# Mutating an antibody Fv against a VapC ribonuclease

The target was a VapC toxin family PIN domain ribonuclease from Phreatobacter.

Target sequence: MDAIDTNILVRIIIRDDEDMYRRAAAALSQGPVLVPTTVLLEAEWVLRGRYGLDRDAIADSLTAFLGLPQVETQTPDAIHSALKLMRAGIDFADALHLSTAAPARRFVTLDVPLARRAQRLATPTPVSLA

Starting antibody Fv, with each chain numbered sequentially: VH: QVQLQESGAELMKPGASVKLSCKTSGYTITSYYIEWLKQRPGHGLEWVGEIFPYNGNTKYNEKFKGRATFTADTSSNMAYMQLSSLTTEDSAIYYCARGLPLLILLMDYWGQGTSVTVSS VL: DIVMTQSPSSLSVSAGEKVTLSCKSSQSLLDKYLKINALAWYQQKPGQAPKLLIYGASTRYSGVPDRFTGSGSGTDFTLTISSVQAEDLAVYYCQNSLSFPATFGAGTKLELK

Every structure and binding outcome described here came from computation rather than experiment.

## Round 1: Heavy-chain T28H/Y54Q and light-chain L34N

Combining heavy-chain T28H/Y54Q with light-chain L34N gave a large predicted loss of binding relative to the starting design. Heavy-chain Thr28, in CDR-H1, had rested against target Asp54 and hydrogen-bonded to it through both backbone and side chain. Heavy-chain Tyr54, in CDR-H2, had lain against target Tyr51. Light-chain Leu34, in CDR-L1, had touched target Leu68 and made a backbone hydrogen bond to target Gln70.

The variant could not be placed reliably on the target, so its contacts were unknown, and no single mutation could be blamed. The starting design remained the running best.

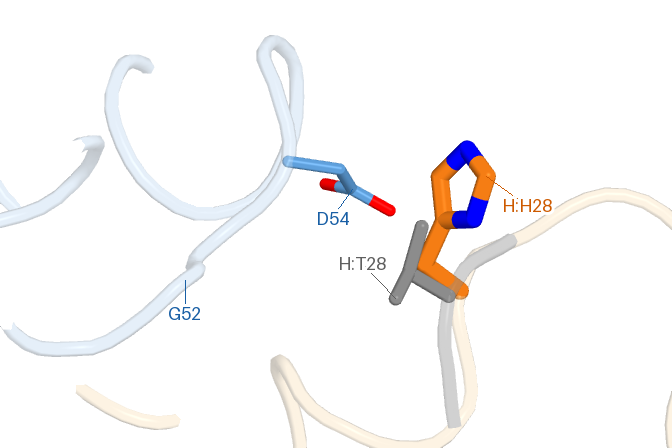
Heavy-chain T28H is shown near target Gly52 and Asp54, with the variant laid onto the earlier pose, the old side chain gray, the new one orange and target residues blue. Each close-up shows one of several predicted models, with close polar atoms joined by dashes; only those that persist from model to model count as bonds in the text.

## Round 2: Heavy-chain T28N

With heavy-chain T28N alone, the antibody was predicted to bind more weakly. Asparagine can form hydrogen bonds, but its amide reaches farther than the hydroxyl of threonine and may have fitted target Asp54 less well. This explanation was tentative, because the variant again had no dependable pose. Threonine was retained.

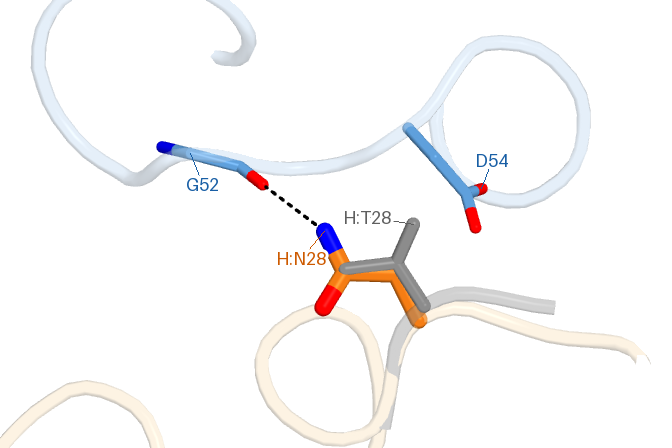
Heavy-chain T28N is shown beside target Gly52 and Asp54.

## Round 3: Heavy-chain Y32R

The CDR-H1 mutation Y32R produced a predicted gain. Heavy-chain Tyr32 had leaned on target Ala57 and hydrogen-bonded to its backbone and to target Asp60. Arginine still touched Ala57 but replaced those hydrogen bonds with a salt bridge to Asp60.

Elsewhere, heavy-chain Asp108 no longer sat close to the like charge of target Asp60. Heavy-chain Tyr33 gained a hydrogen bond to the backbone of target Arg15, and heavy-chain Leu102 reached target Leu68. A better charge match with this acidic stretch of helix probably contributed. The variant became the running best.

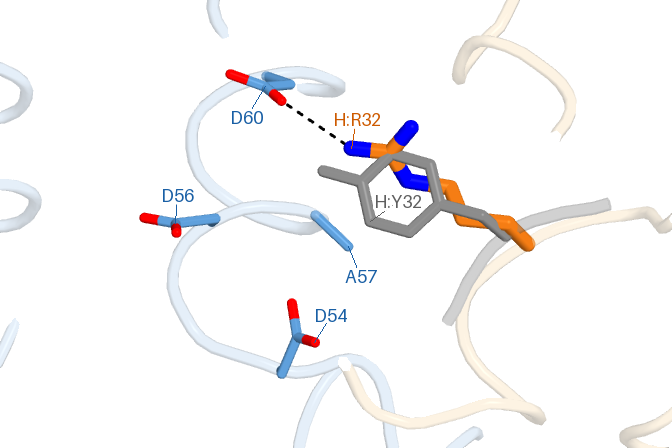
Heavy-chain Y32R is shown with target Asp54, Asp56, Ala57 and Asp60.

## Round 4: Heavy-chain Y54W

Heavy-chain Y54W left predicted binding essentially unchanged. In the running best, the CDR-H2 tyrosine lay against target Tyr51 and hydrogen-bonded to the backbone of target Arg50. Tryptophan kept the packing and bonded to the backbone of Tyr51 instead. One aromatic hydrogen-bond donor apparently served about as well as the other, and the mutation was not adopted in this round.

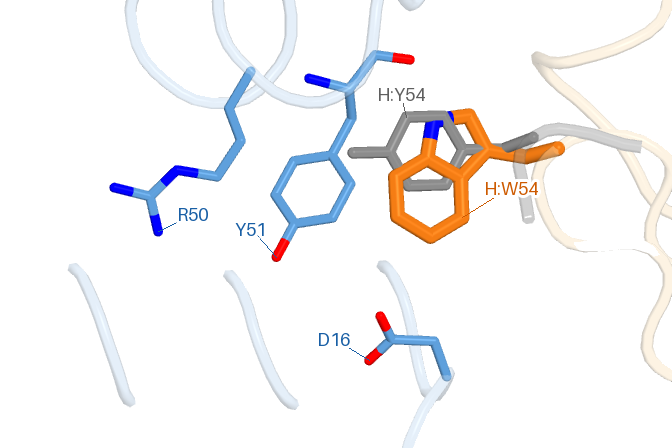
Heavy-chain Y54W is shown with target Asp16, Arg50 and Tyr51.

## Round 5: Light-chain L34T

A large predicted loss followed from light-chain L34T in CDR-L1. Threonine touched target Leu68 as leucine had, but being shorter and more polar, it probably covered that hydrophobic side chain less well.

The changes also extended beyond the mutated site. Light-chain Lys35 lost contact with target Gln70, while heavy-chain Thr28 and Ser31 lost their backbone-mediated hydrogen bonds with target Asp54. This suggested that the leucine helped seat the whole antibody, and it stayed in the running best.

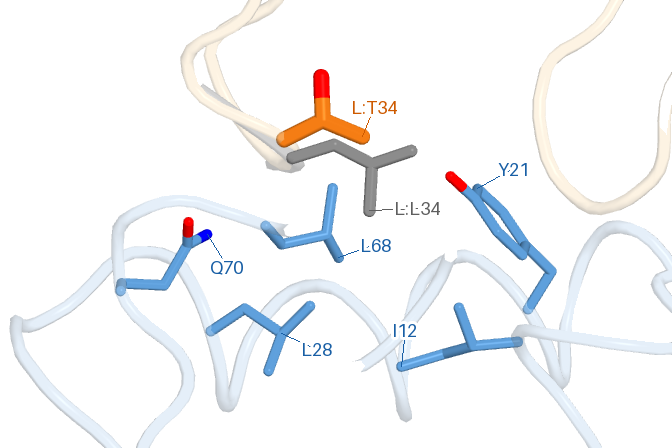
Light-chain L34T is shown among target Ile12, Tyr21, Leu28, Leu68 and Gln70.

## Round 6: Heavy-chain L103F

The heavy-chain L103F variant was predicted to bind about as tightly as the running best. Leucine at this CDR-H3 position had made no consistent contact with the target, whereas the larger phenylalanine reached target Leu68. An added hydrophobic contact was thus not enough for a predicted gain, and the running best did not change.

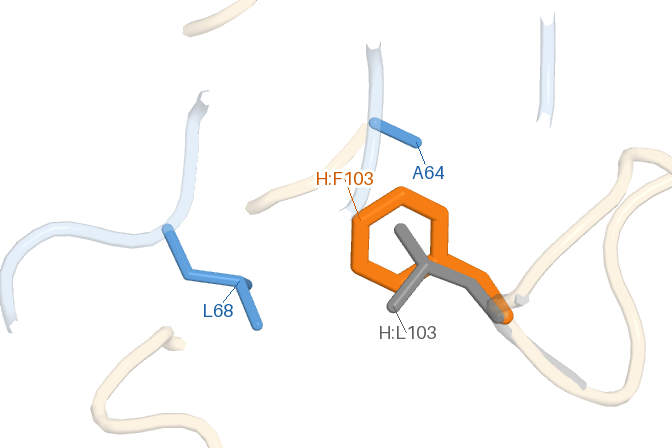
Heavy-chain L103F is shown near target Ala64 and Leu68.

## Round 7: Heavy-chain L102Y

After heavy-chain L102Y, the antibody was predicted to bind far more weakly. This CDR-H3 leucine had nestled into a hydrophobic patch formed by target Ile12, Ile13, Ala64, Phe65 and Leu68. Tyrosine kept most of these neighbors but exchanged Leu68 for Ser61.

Hydrogen bonds were also lost from heavy-chain Thr28 and Ser31 to target Asp54, and from heavy-chain Tyr33 to target Arg15. The bulky ring and polar hydroxyl probably fitted the patch poorly and displaced CDR-H1. The mutation was discarded.

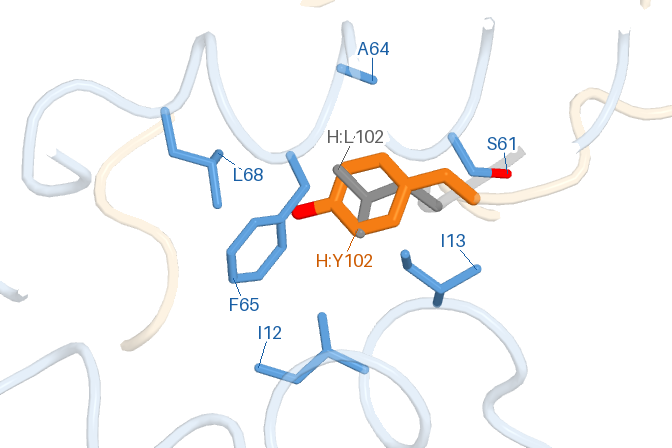
Heavy-chain L102Y is shown among target Ile12, Ile13, Ser61, Ala64, Phe65 and Leu68.

## Round 8: Light-chain Y33R

Light-chain Y33R, in CDR-L1, brought a large predicted loss. Tyrosine had covered target Ala25 and Ala26 on a helix. Arginine kept the Ala25 contact and the backbone hydrogen bond to target Gln70, but it left Ala26 and placed a positive charge near target Arg22.

Heavy-chain Phe52 gained contact with target Ile14, while heavy-chain Ser31 lost its hydrogen bond to target Asp54. Repulsion and poorer packing were the likely causes of the loss: arginine had met an opposite charge in round 3, but here it met its own. The tyrosine was kept.

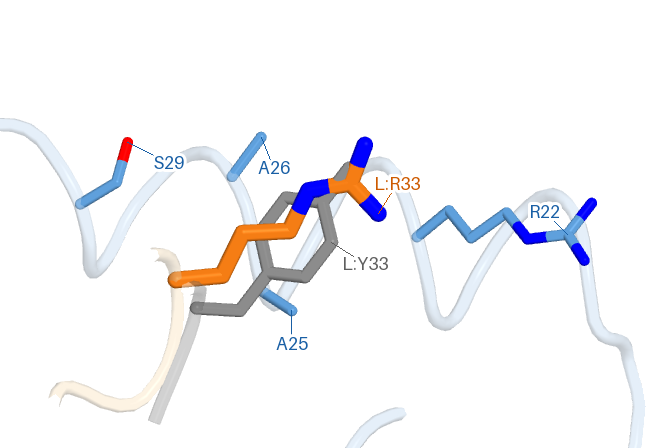
Light-chain Y33R is shown with target Arg22, Ala25, Ala26 and Ser29.

## Round 9: Heavy-chain I34M/Y54W/L103F

The heavy-chain I34M/Y54W/L103F variant was predicted to bind more tightly. Heavy-chain Trp54 again lay against target Tyr51, with its hydrogen bond going to that residue's backbone rather than to target Arg50. Heavy-chain Phe103 reached target Ala64 and Leu68, where leucine had made no lasting contact. Neither isoleucine nor methionine at heavy-chain position 34, in CDR-H1, steadily touched the target.

Y54W and L103F had each been neutral alone, and I34M had not been tested separately. Small effects may have added up, or methionine may have adjusted the packing beneath the loops, but the contacts could not settle this. All three mutations entered the running best.

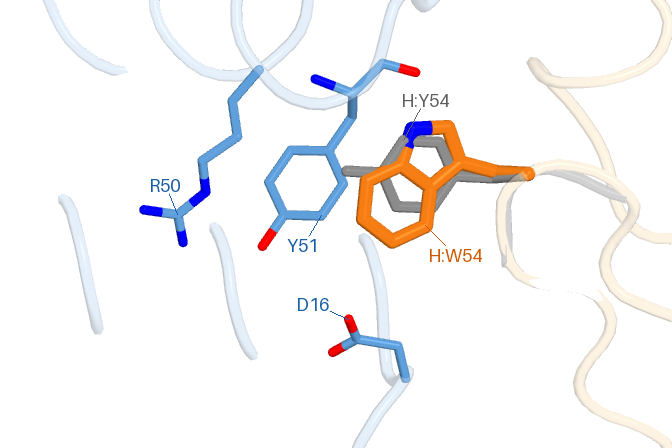
Heavy-chain Y54W is shown alongside target Asp16, Arg50 and Tyr51.

## Round 10: Light-chain F100W

A predicted gain came from light-chain F100W in CDR-L3. Phenylalanine had made no stable contact, whereas tryptophan lay against target Arg15 and Glu18. The larger indole probably spanned a gap, offering a broad face to the aliphatic portions of these charged side chains.

Heavy-chain Phe52 also gained contact with target Asp16, although heavy-chain Phe103 drew away from target Ala64. The mutation was carried forward.

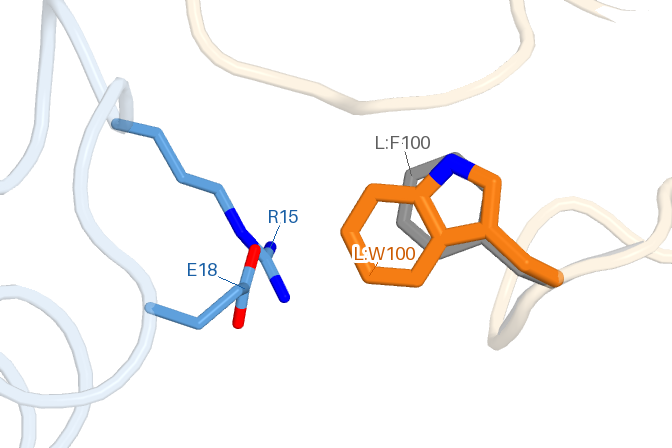
Light-chain F100W is shown beside target Arg15 and Glu18.

## Round 11: Heavy-chain S31I/R32W and light-chain L34N

With heavy-chain S31I/R32W and light-chain L34N together, the antibody was predicted to bind much more weakly. Heavy-chain Ser31 had touched target Leu53 and hydrogen-bonded to the backbone of target Asp54, while heavy-chain Arg32 had supplied the salt bridge to target Asp60.

The variant adopted a different pose. Heavy-chain Ile31 met target Ser61 and Ala64, heavy-chain Trp32 met target Leu68, and light-chain residue 34 moved from target Leu68 to Ala26. Losing the polar anchors in CDR-H1, the hydrophobic leucine in CDR-L1, or both could have caused the shift. None of these mutations was kept.

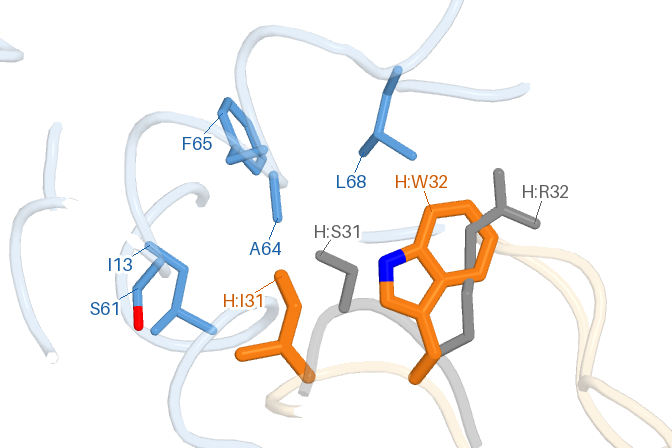
Heavy-chain S31I/R32W is shown with target Ile13, Ser61, Ala64, Phe65 and Leu68, with the old binder laid onto the new pose.

## Round 12: Heavy-chain L102I

Heavy-chain L102I resulted in a predicted loss. Isoleucine still touched target Ile13, Ala64 and Phe65 but no longer reached Ile12 or Leu68, and heavy-chain Arg32 lost contact with target Ala57. Isoleucine matches leucine in size but branches closer to the backbone. Together with round 7, this suggested that the patch selected for shape as well as hydrophobicity. Leucine remained in the running best.

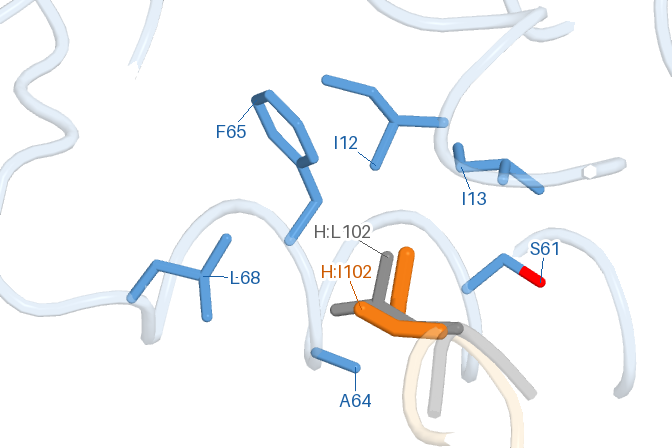
Heavy-chain L102I is shown among target Ile12, Ile13, Ser61, Ala64, Phe65 and Leu68.

## Round 13: Heavy-chain N55T

The CDR-H2 variant N55T was predicted to bind more weakly. Heavy-chain Asn55 had only grazed target Asp16, and threonine made no persistent contact.

Heavy-chain Trp54 gained contact with target Gly52 but lost its hydrogen bond to target Tyr51. Heavy-chain Phe52 and Arg32 also parted from target Asp16 and Ala57, respectively. Asparagine often suits tight turns, so it may have supported a loop shape that the branched threonine could not. The mutation was dropped.

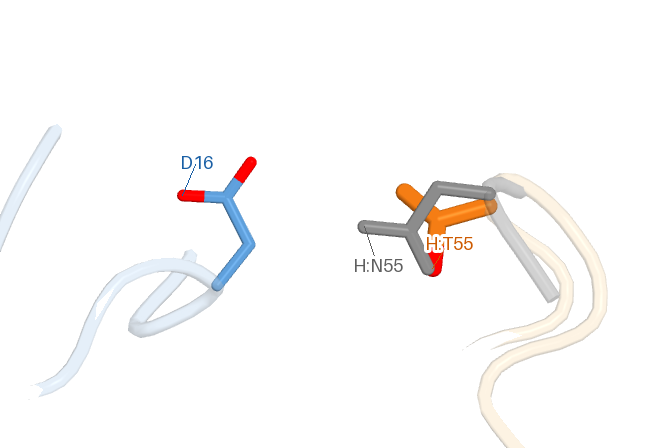
Heavy-chain N55T is shown near target Asp16.

## Round 14: Heavy-chain Y27F

Heavy-chain Y27F made no appreciable difference to predicted binding. Either ring at this CDR-H1 position only brushed target Asp54, so the tyrosine hydroxyl appeared to contribute little. The running best stood.

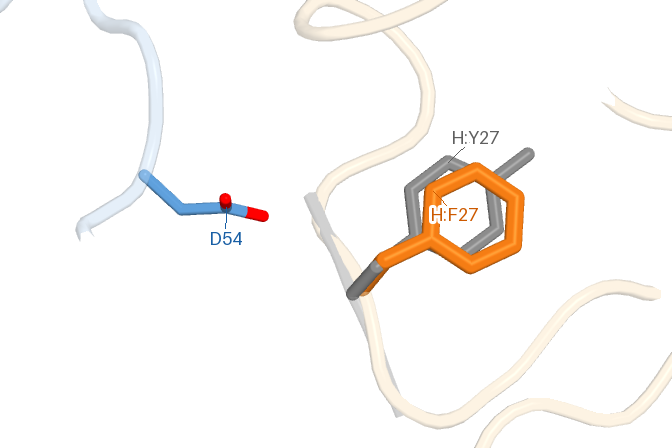
Heavy-chain Y27F is shown near target Asp54.

## The final design

The best design overall came from round 10 and carried heavy-chain Y32R/I34M/Y54W/L103F with light-chain F100W. It was predicted to bind far more tightly than the starting design, and its interface was modelled with confidence.

Final sequence: VH: QVQLQESGAELMKPGASVKLSCKTSGYTITSRYMEWLKQRPGHGLEWVGEIFPWNGNTKYNEKFKGRATFTADTSSNMAYMQLSSLTTEDSAIYYCARGLPLFILLMDYWGQGTSVTVSS VL: DIVMTQSPSSLSVSAGEKVTLSCKSSQSLLDKYLKINALAWYQQKPGQAPKLLIYGASTRYSGVPDRFTGSGSGTDFTLTISSVQAEDLAVYYCQNSLSWPATFGAGTKLELK

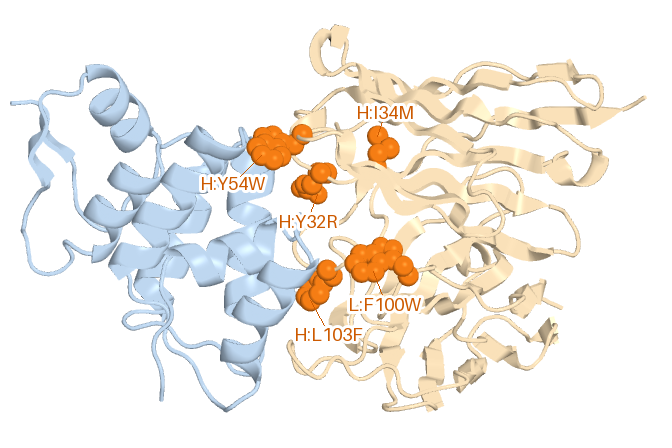
The whole final complex is shown with the target pale blue, the binder pale orange and the side chains that differ from the start as orange spheres.

## What the predictions favored

At the hydrophobic center, the predictions favored leucine at heavy-chain position 102, facing target Ile12, Ile13, Ala64, Phe65 and Leu68. Light-chain Leu34 also covered target Leu68, and light-chain Tyr33 supplied an uncharged ring against target Ala25 and Ala26. At the acidic edge, they favored heavy-chain Arg32 opposite target Asp60, with the small hydroxyl-bearing heavy-chain Thr28 and Ser31 bonding to target Asp54, although Ser31 was never varied alone.

Around these anchors, tryptophan was preferred at light-chain position 100, against target Arg15 and Glu18. The aromatic heavy-chain Trp54 and Phe103 gave a predicted gain only as part of a set with heavy-chain Met34.

The predictions argued against tyrosine or isoleucine at heavy-chain position 102, a small polar residue at light-chain position 34, a positive charge near target Arg22, and a longer polar side chain in place of heavy-chain Thr28. They also favored keeping heavy-chain Asn55, which hardly met the target but appeared to hold its neighbors in place.